The target was a bacterial lipocalin-like domain-containing protein.

Target sequence: MNRLLFILCFALLITSCSGEDNNDASIVGRWKLTAWEVADGFDMNNDGIVNTNILNEIECISNETLIFETEGVVSSNKTFNPDIDIALQEGTTDKYVFKVRCDEEGVIGFATTYSLKNTDTVIFNDNESAIVGNQLFRLIKESIKIYNKDFTEVVATKDLTLVYTKQ

Starting minibinder sequence: GEIVDVEADAEVEIDELRNSVYFIFELPKELLDVPEFRVTLNYDGEKIPLMLSGLSVEILDDDDEDEVLVRVGIKRPYVKLN

The predicted pose of the binder on its target:
Amino acid sequence: MNRLLFILCFALLITSCSGEDNNDASIVGRWKLTAWEVADGFDMNNDGIVNTNILNEIECISNETLIFETEGVVSSNKTFNPDIDIALQEGTTDKYVFKVRCDEEGVIGFATTYSLKNTDTVIFNDNESAIVGNQLFRLIKESIKIYNKDFTEVVATKDLTLVYTKQ
Amino acid sequence: GEIVDVEADAEVEIDELRNSVYFIFELPKELLDVPEFRVTLNYDGEKIPLMLSGLSVEILDDDDEDEVLVRVGIKRPYVKLN
């Protein structure tokens, strides 16, 4: 019965939680994508509520995880890949039209090497991610592109912060 | 079990509108049935490792006996290109 052994191992981890240090060799493990944060947010679903975590604004469901291994490899078998088209509403400077298509085909991942810089920063794919407690923050500058109505010109950009939570 | 790891030369297509990168390369047909494998793509002097499954790829051309021409897309925040 693997459940009994799993419960025992999990209970041992829980009983040591008062001395738990999440930031030592603790990058090793599984981290789930829990947010796509964009400053000021959007109301993509027209419910009158602006949300800075745009995962809460779209119907697509992410199961993306990062797996950090002791031998210096980070991988994911499942990247979150929705297509989100953002255009400025004609005649406005701050209202947007959205089109979202969720990725329903295949699972696309990556594998690469990582290195640690101090105890609070991991580097992979030439990008630094901040580690704060059980969360990993990966800033991608100008990743959100806002177009004119004809999609011929980018008229604004916003930074995207990927937030992963250790499982 | 060892993960199968192959190397291929890739062409790259960039979709600026969707902030996406597509890799186009030839893949041995036997890998289409493998649930997890690594491919190291060579592009413009850079090595780009991806972890894939046969369900991850779009088949563009399967006329060859041993290889298929495939296309794989990923958001640019996950892959750095020069």
């Amino acid at each position: 019965m693997n459940r009994l052994l799993f419960i025992l191992c999990f209970a041992l981890l829980i009983t040591s939680c008062s001395g738990e240090d999440n930031n030592d060799a603790s990058i090793v493990g599984r981290w789930k994508l829990t947010a796509w944060e964009v400053a000021d947010g959007f109301d993509m679903n027209n419910d009158g509520i602006v949300n800075t975590n745009i995962l809460n604004e779209i119907e697509c469901i992410s199961n993306e995880t990062l797996i950090f291994e002791t031998e210096g490899v980070v991988s994911s078998n499942k990247t979150f890949n929705p297509d989100i088209d953002i255009a400025l509403q004609e005649g406005t400077t701050d209202k947007y039209v959205f089109k979202v298509r969720c990725d329903e085909e295949g699972v696309i991942g990556f594998a690469t090497t990582y290195s640690l810089k101090n105890t609070d920063t991991v580097i992979f794919n030439d990008n630094e991610s901040a580690i704060v407690g059980n969360q990993l923050f990966r800033l991608i500058k100008e990743s959100i592109k806002i177009y004119n109505k004809d999609f011929t010109e980018v008229v604004a950009t916003k930074d995207l912060t990927l937030v992963y939570t250790k499982q | 079990g060892e993960i199968v790891d192959v190397e291929a030369d890739a062409e790259v297509e960039i979709d600026e509108l969707r902030n996406s990168v597509y890799f186009i390369f030839e893949l041995p047909k036997e890998l289409l049935d493998v649930p997890e494998f690594r491919v190291t793509l060579n592009y413009d002097g850079e090595k780009i490792p991806l972890m894939l499954s046969g369900l991850s790829v779009e088949i563009l051309d399967d006329d060859d006996e041993d290889e298929v021409l495939v296309r794989v897309g990923i958001k640019r925040p996950y892959v750095k290109l020069n």

Every structure and binding outcome here was predicted by computation, and none was measured.

The first variant carried Y78R, in a binder loop. The starting design, our current lead, could not be placed reliably on the target, so the tyrosine had no known partners. With this substitution, binding was predicted to be poorer. The variant's placement was also uncertain, leaving no contacts to explain why.

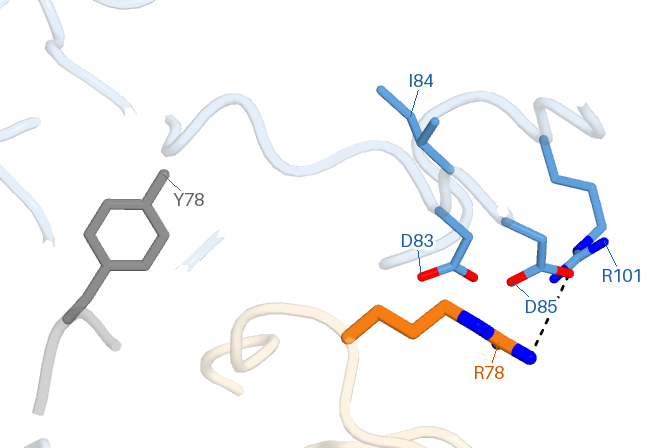
Y78R near target D83, D85 and R101, with the old binder overlaid on the new pose, the old side chain gray, the new one orange and target residues blue. Throughout, dashed lines are the polar contacts of just the one model drawn; the text goes by what most predictions agree on, which may be fewer bonds.

Next came L17F, E36G and Y78E, all at loop positions with no established contacts. In the predictions, this variant underperformed the current lead. It too lacked a dependable binding mode, and the three effects could not be separated.

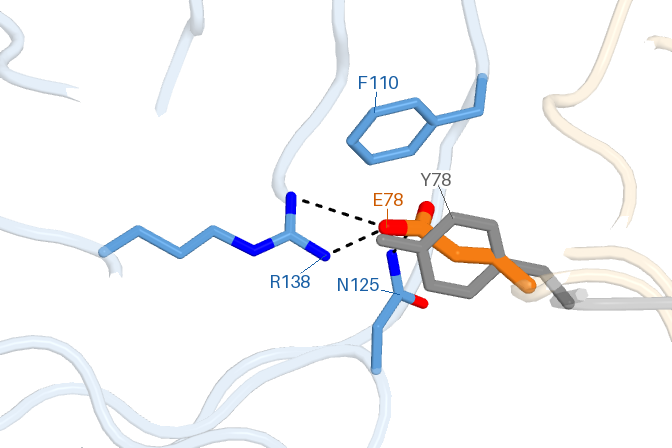
Y78E near target F110, N125 and R138, with the old binder overlaid on the new pose.

R18D reversed the charge of a loop residue whose partners were likewise unknown. Relative to the current lead, it made a poorer predicted binder. With neither complex well defined, the structures offered no reason.

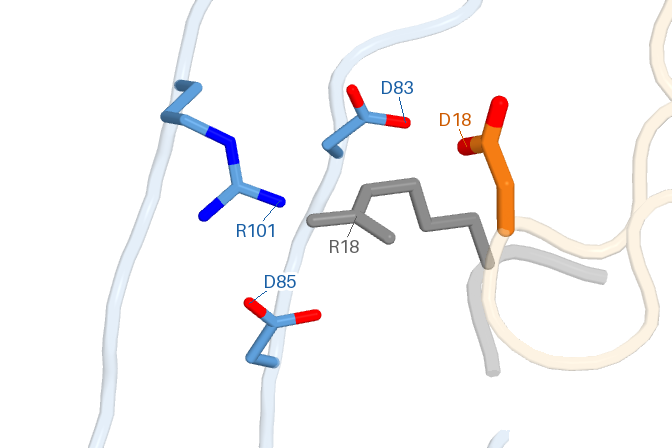
R18D near target D83, D85 and R101.

L55I exchanged a loop leucine, again without assignable contacts, for its isomer. Modelled binding was comparable to that of the current lead. The docking stayed ambiguous, and the starting design was kept.

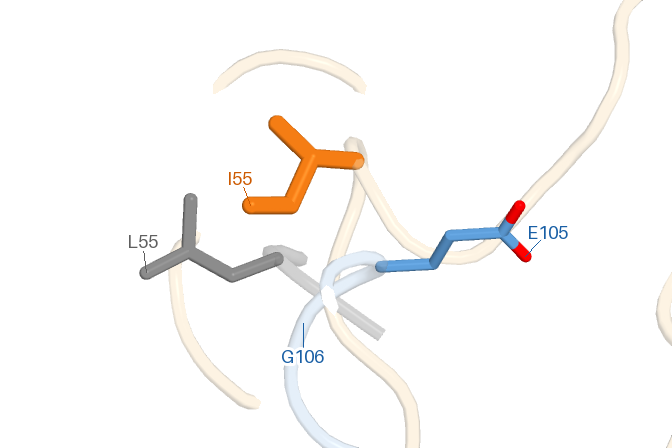
L55I near target E105 and G106.

P77K replaced a loop proline that had no known partners. This variant was predicted to outperform the current lead by a wide margin, and it took over. A credible complex now appeared, in which the lysine lay against target I140 and L162 while its backbone hydrogen-bonded to target R138. Lysine's long hydrocarbon stem probably reached a hydrophobic patch that proline could not, and removing the ring may also have freed the loop.

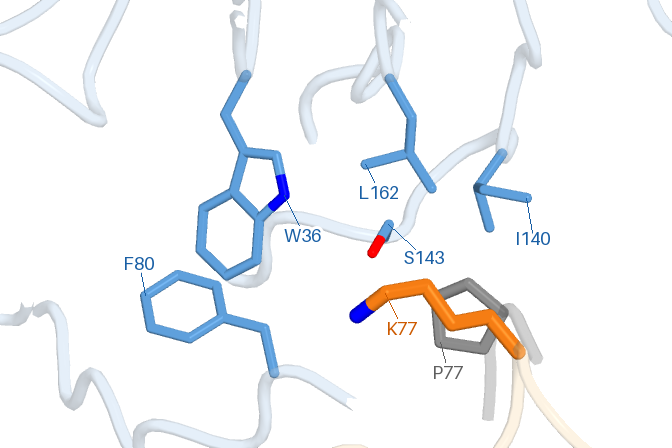
P77K with target W36, F80, I140 and L162.

R18D was then tried on this new background, where the arginine rested on target D83 and formed salt bridges with target D83 and D85. The substitution made a much poorer predicted binder than the current lead. The complex became uncertain again, most likely because a negative charge now faced two carboxylates.

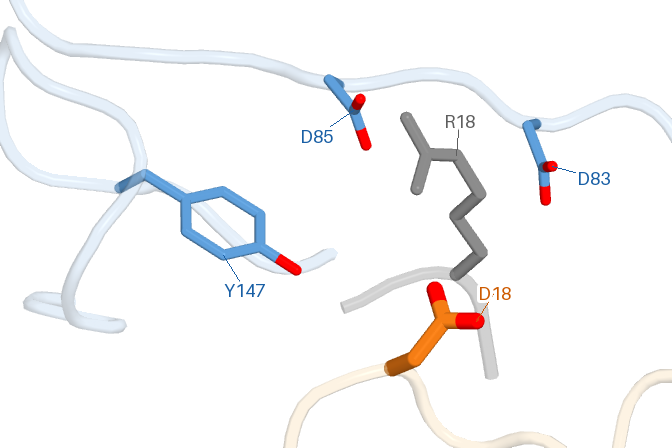
R18D with target D83, D85 and Y147.

L50S altered a strand leucine that only grazed target G109. Binding was expected to be far poorer. The serine touched target I108, and new contacts appeared elsewhere with target N77, V107 and Y147, but binder E16 and N19 lost their polar links to target K145 and S143. Perhaps the leucine had supported the binder's own fold, so that removing it shifted the whole interface.

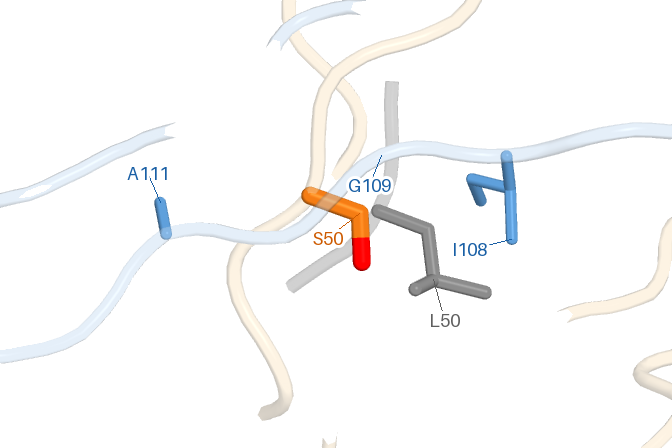
L50S with target I108, G109 and A111.

S20I put a branched hydrophobic residue in place of a strand serine that brushed target D83. The variant fell far short of the current lead in predicted binding. No reliable placement remained. Isoleucine may have been too bulky or too nonpolar beside that aspartate.

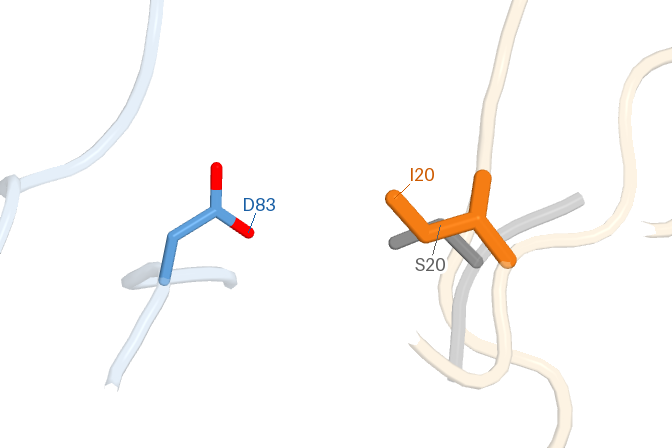
S20I with target D83.

I74A shortened a strand isoleucine that leaned on target I108. Relative to the current lead, this gave a far weaker binder in the model. The binding mode was again unresolved, suggesting that hydrophobic bulk here supported the interface, the binder's core, or both.

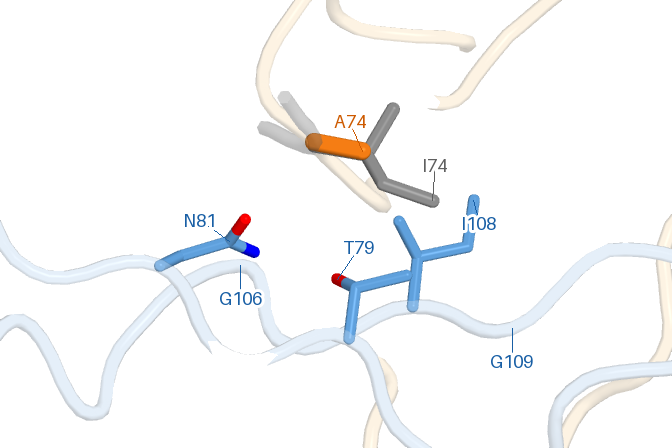
I74A with target T79, N81 and I108.

K77R changed the lysine lying on target I140 and L162. Binding was predicted to be better, and this variant became the current lead. Arginine kept the contact with target I140 and the backbone bond to target R138, traded target L162 for W36, and added a hydrogen bond to the backbone of target F80. Binder L17 also gained a backbone bond to target Y147. Arginine probably suited the site by pairing a long stem with a flat tip rich in hydrogen-bond donors.

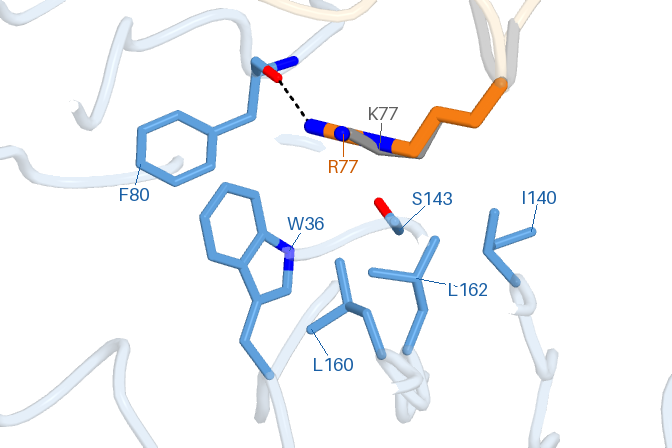
K77R with target W36, F80, I140 and L162.

The next variant combined P49V, M51I and G73K. Binder P49 and M51 sat against target A111 and G109, respectively, pairing with them backbone to backbone, while binder G73 scarcely reached target I108. The variant greatly outperformed the current lead in the predictions, and all three substitutions were carried forward.

Both backbone pairings persisted, binder I51 additionally touched target F110, and binder K73 formed a salt bridge with target D83. Valine and isoleucine favor strands and may have steadied the paired edge, while lysine complemented an acidic patch. The gain could not be credited to any one of them.

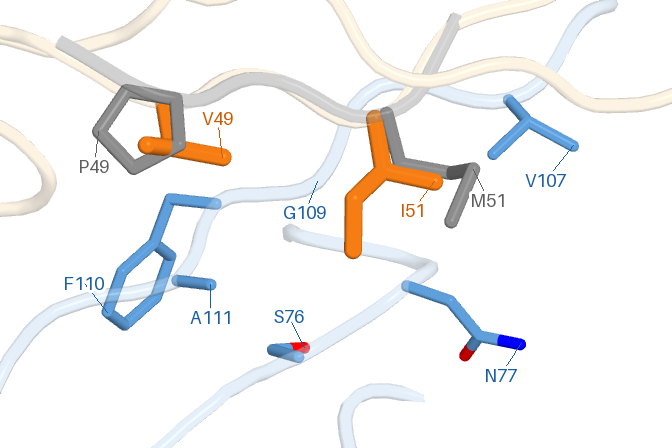
M51I and P49V with target G109, F110 and A111.

K80Y replaced a loop lysine that contacted target N125 and D126 and made a salt bridge with the latter. It yielded an equivalent predicted binder, and the current lead stayed. Tyrosine touched both residues without the salt bridge, and binder R77 regained a contact with target W36 that the lead had lost. The charge pair therefore seemed dispensable, at least with a large ring in its place.

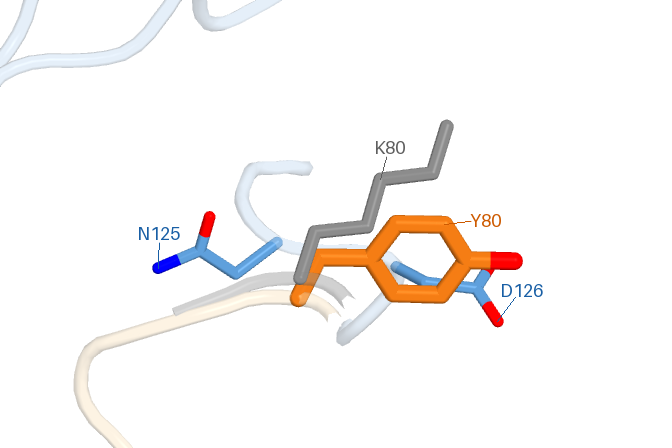
K80Y with target N125 and D126.

V49T, I51M and R77M came together. Binder V49 and I51 paired with the target strand and touched its A111, G109 and F110, while binder R77 contacted target F80, R138 and I140. With these substitutions, computed binding was poorer. The strand pairing held, but threonine no longer nestled against target A111, and M51 missed target F110. Binder M77 covered target W36, I140 and L162 and kept the backbone bond to target R138, but lost the bond to target F80. Any of these losses might have outweighed the added packing, which included binder I74 on target T79.

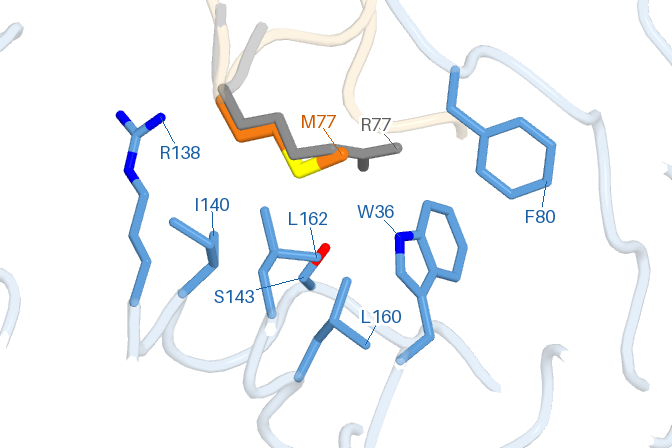
R77M with target W36, F80, R138, I140 and L162.

Y78T changed a tyrosine that lay against target E64, T79 and F110 and hydrogen-bonded to target E64, F80 and N125. This variant was predicted to underperform the current lead. Threonine retained the packing on target T79 and F110 and the backbone bond to target N125, but lost E64 and F80. Elsewhere, binder R18, N19 and K75 each lost a contact, while L17 gained one. Tyrosine's long ring and terminal hydroxyl apparently spanned a site that threonine could not.

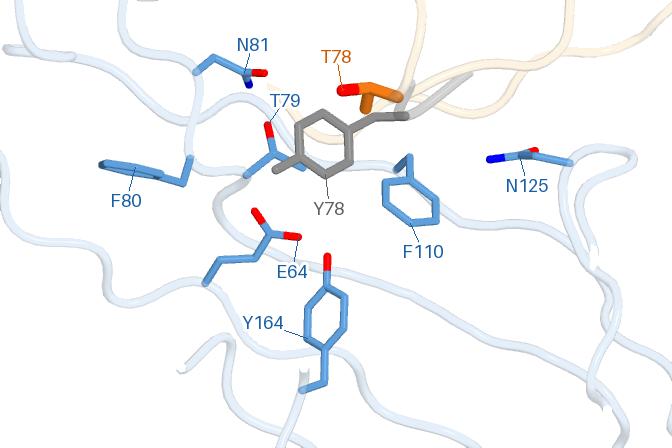
Y78T with target E64, T79, F80, F110 and N125.

Another variant carried N19W, S53F and K80L. Binder N19 hydrogen-bonded to target S143 and K145, binder S53 to the backbone of target V107, and binder K80 had its salt bridge with target D126. Relative to the current lead, the combination made a poorer modelled binder. The new side chains still touched target K145, V107, N125 and D126, but all those polar bonds vanished. Since K80Y had tolerated losing the salt bridge, the missing hydrogen bonds were the likelier cause, though this was not isolated.

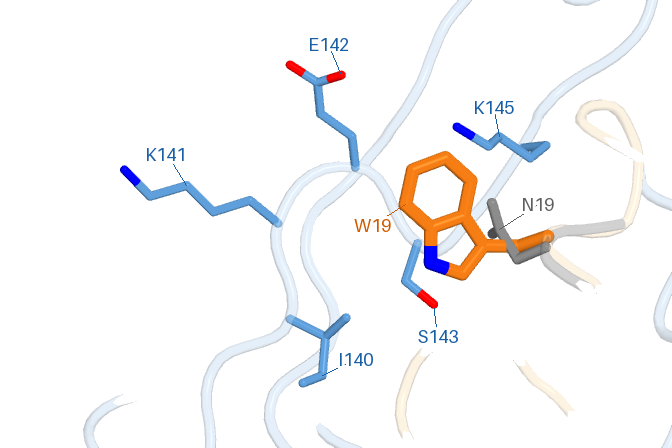
N19W with target I140, S143 and K145.

S56M replaced a loop serine that touched target G106 and I108 and hydrogen-bonded to the backbone of target V107. Binding was expected to be comparable, so the current lead was retained. Methionine gave up the hydrogen bond but lay across all three residues, and the extra packing plausibly compensated.

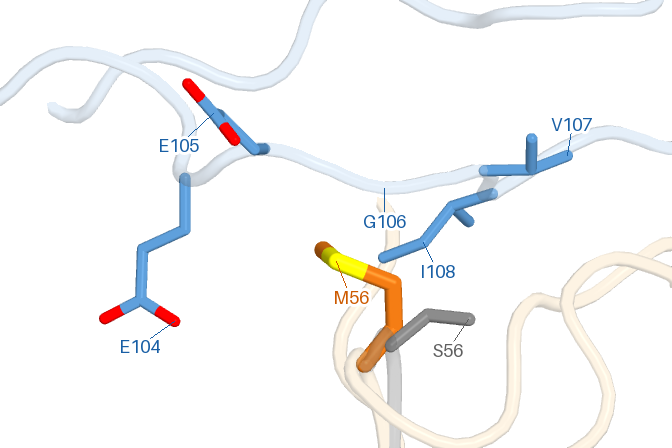
S56M with target G106, V107 and I108.

L52V, L55Y and K75Y were made together. The two leucines rested on target I108 and E105, respectively, and the lysine hydrogen-bonded to target N81 and P82 and formed a salt bridge with target D83. In predicted binding, the variant trailed the current lead badly. Binder V52 still reached target I108, but Y55 found no stable partner, and Y75 kept the hydrogen bonds without the salt bridge. Binder R18 also lost target D83, and binder R77 its bond to target F80. A weaker hold on the acidic patch may have contributed, though three simultaneous changes left the cause open.

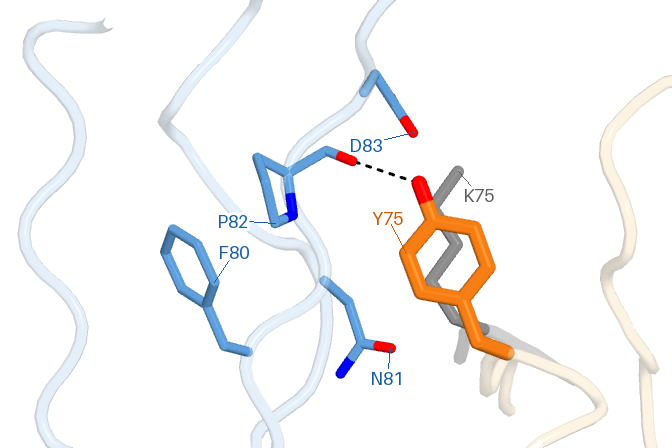
K75Y with target N81, P82 and D83.

E16W, Y78S and K80Q involved the binder's backbone bond to target K145, the tyrosine's network around target E64, and the salt bridge with target D126, respectively. Compared with the current lead, they made a poorer predicted binder. Tryptophan only skimmed target K145, and glutamine touched target N125 and D126 without the charge pair. Serine kept only target F110 and the backbone bond to target N125. That echoed Y78T, although the other substitutions could also have mattered.

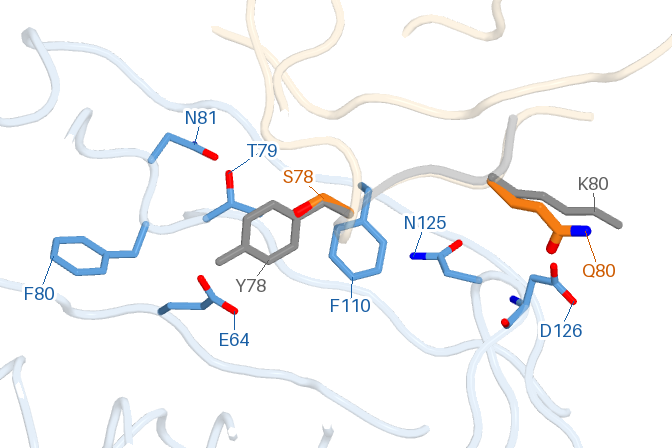
Y78S and K80Q with target E64, F110, N125 and D126.

The best design overall carried P49V, M51I, G73K and P77R. It had a confidently modelled interface and was predicted to bind far better than the start.

Final sequence: GEIVDVEADAEVEIDELRNSVYFIFELPKELLDVPEFRVTLNYDGEKIVLILSGLSVEILDDDDEDEVLVRVKIKRRYVKLN

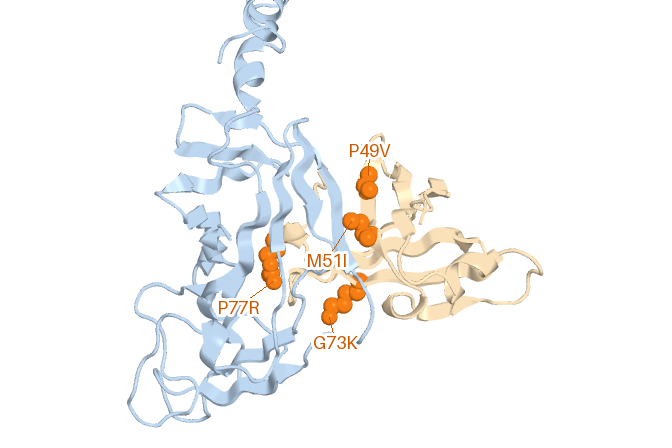
The whole final complex, with the target pale blue, the binder pale orange and side chains that differ from the start as orange spheres.

So what did this target want? The predictions favored backbone pairing of binder positions 49, 51 and 53 with target A111, G109 and V107. Valine at 49 and isoleucine at 51 suited that edge, though neither was tested alone, and the binder's L50 and I74 appeared to need their hydrophobic bulk.

At binder position 77, the predictions favored a long side chain over target I140, ideally arginine, which also bonded to the backbone of target F80. At 78 they favored tyrosine, bridging target E64 and F110. Around target D83 and D85 they favored positive charge, most clearly at binder R18, with K73 and K75 supported by combined substitutions. Small polar residues seemed preferable at binder positions 19, 20 and 53, whereas 56 tolerated methionine and 80 tolerated tyrosine.

The changes to avoid, by these predictions, were a negative charge facing the target's aspartates, proline at binder position 77, small side chains at 50, 74 or 78, and bulky hydrophobic residues at 20 or, less certainly, in place of the hydrogen-bonding residues at 19 and 53.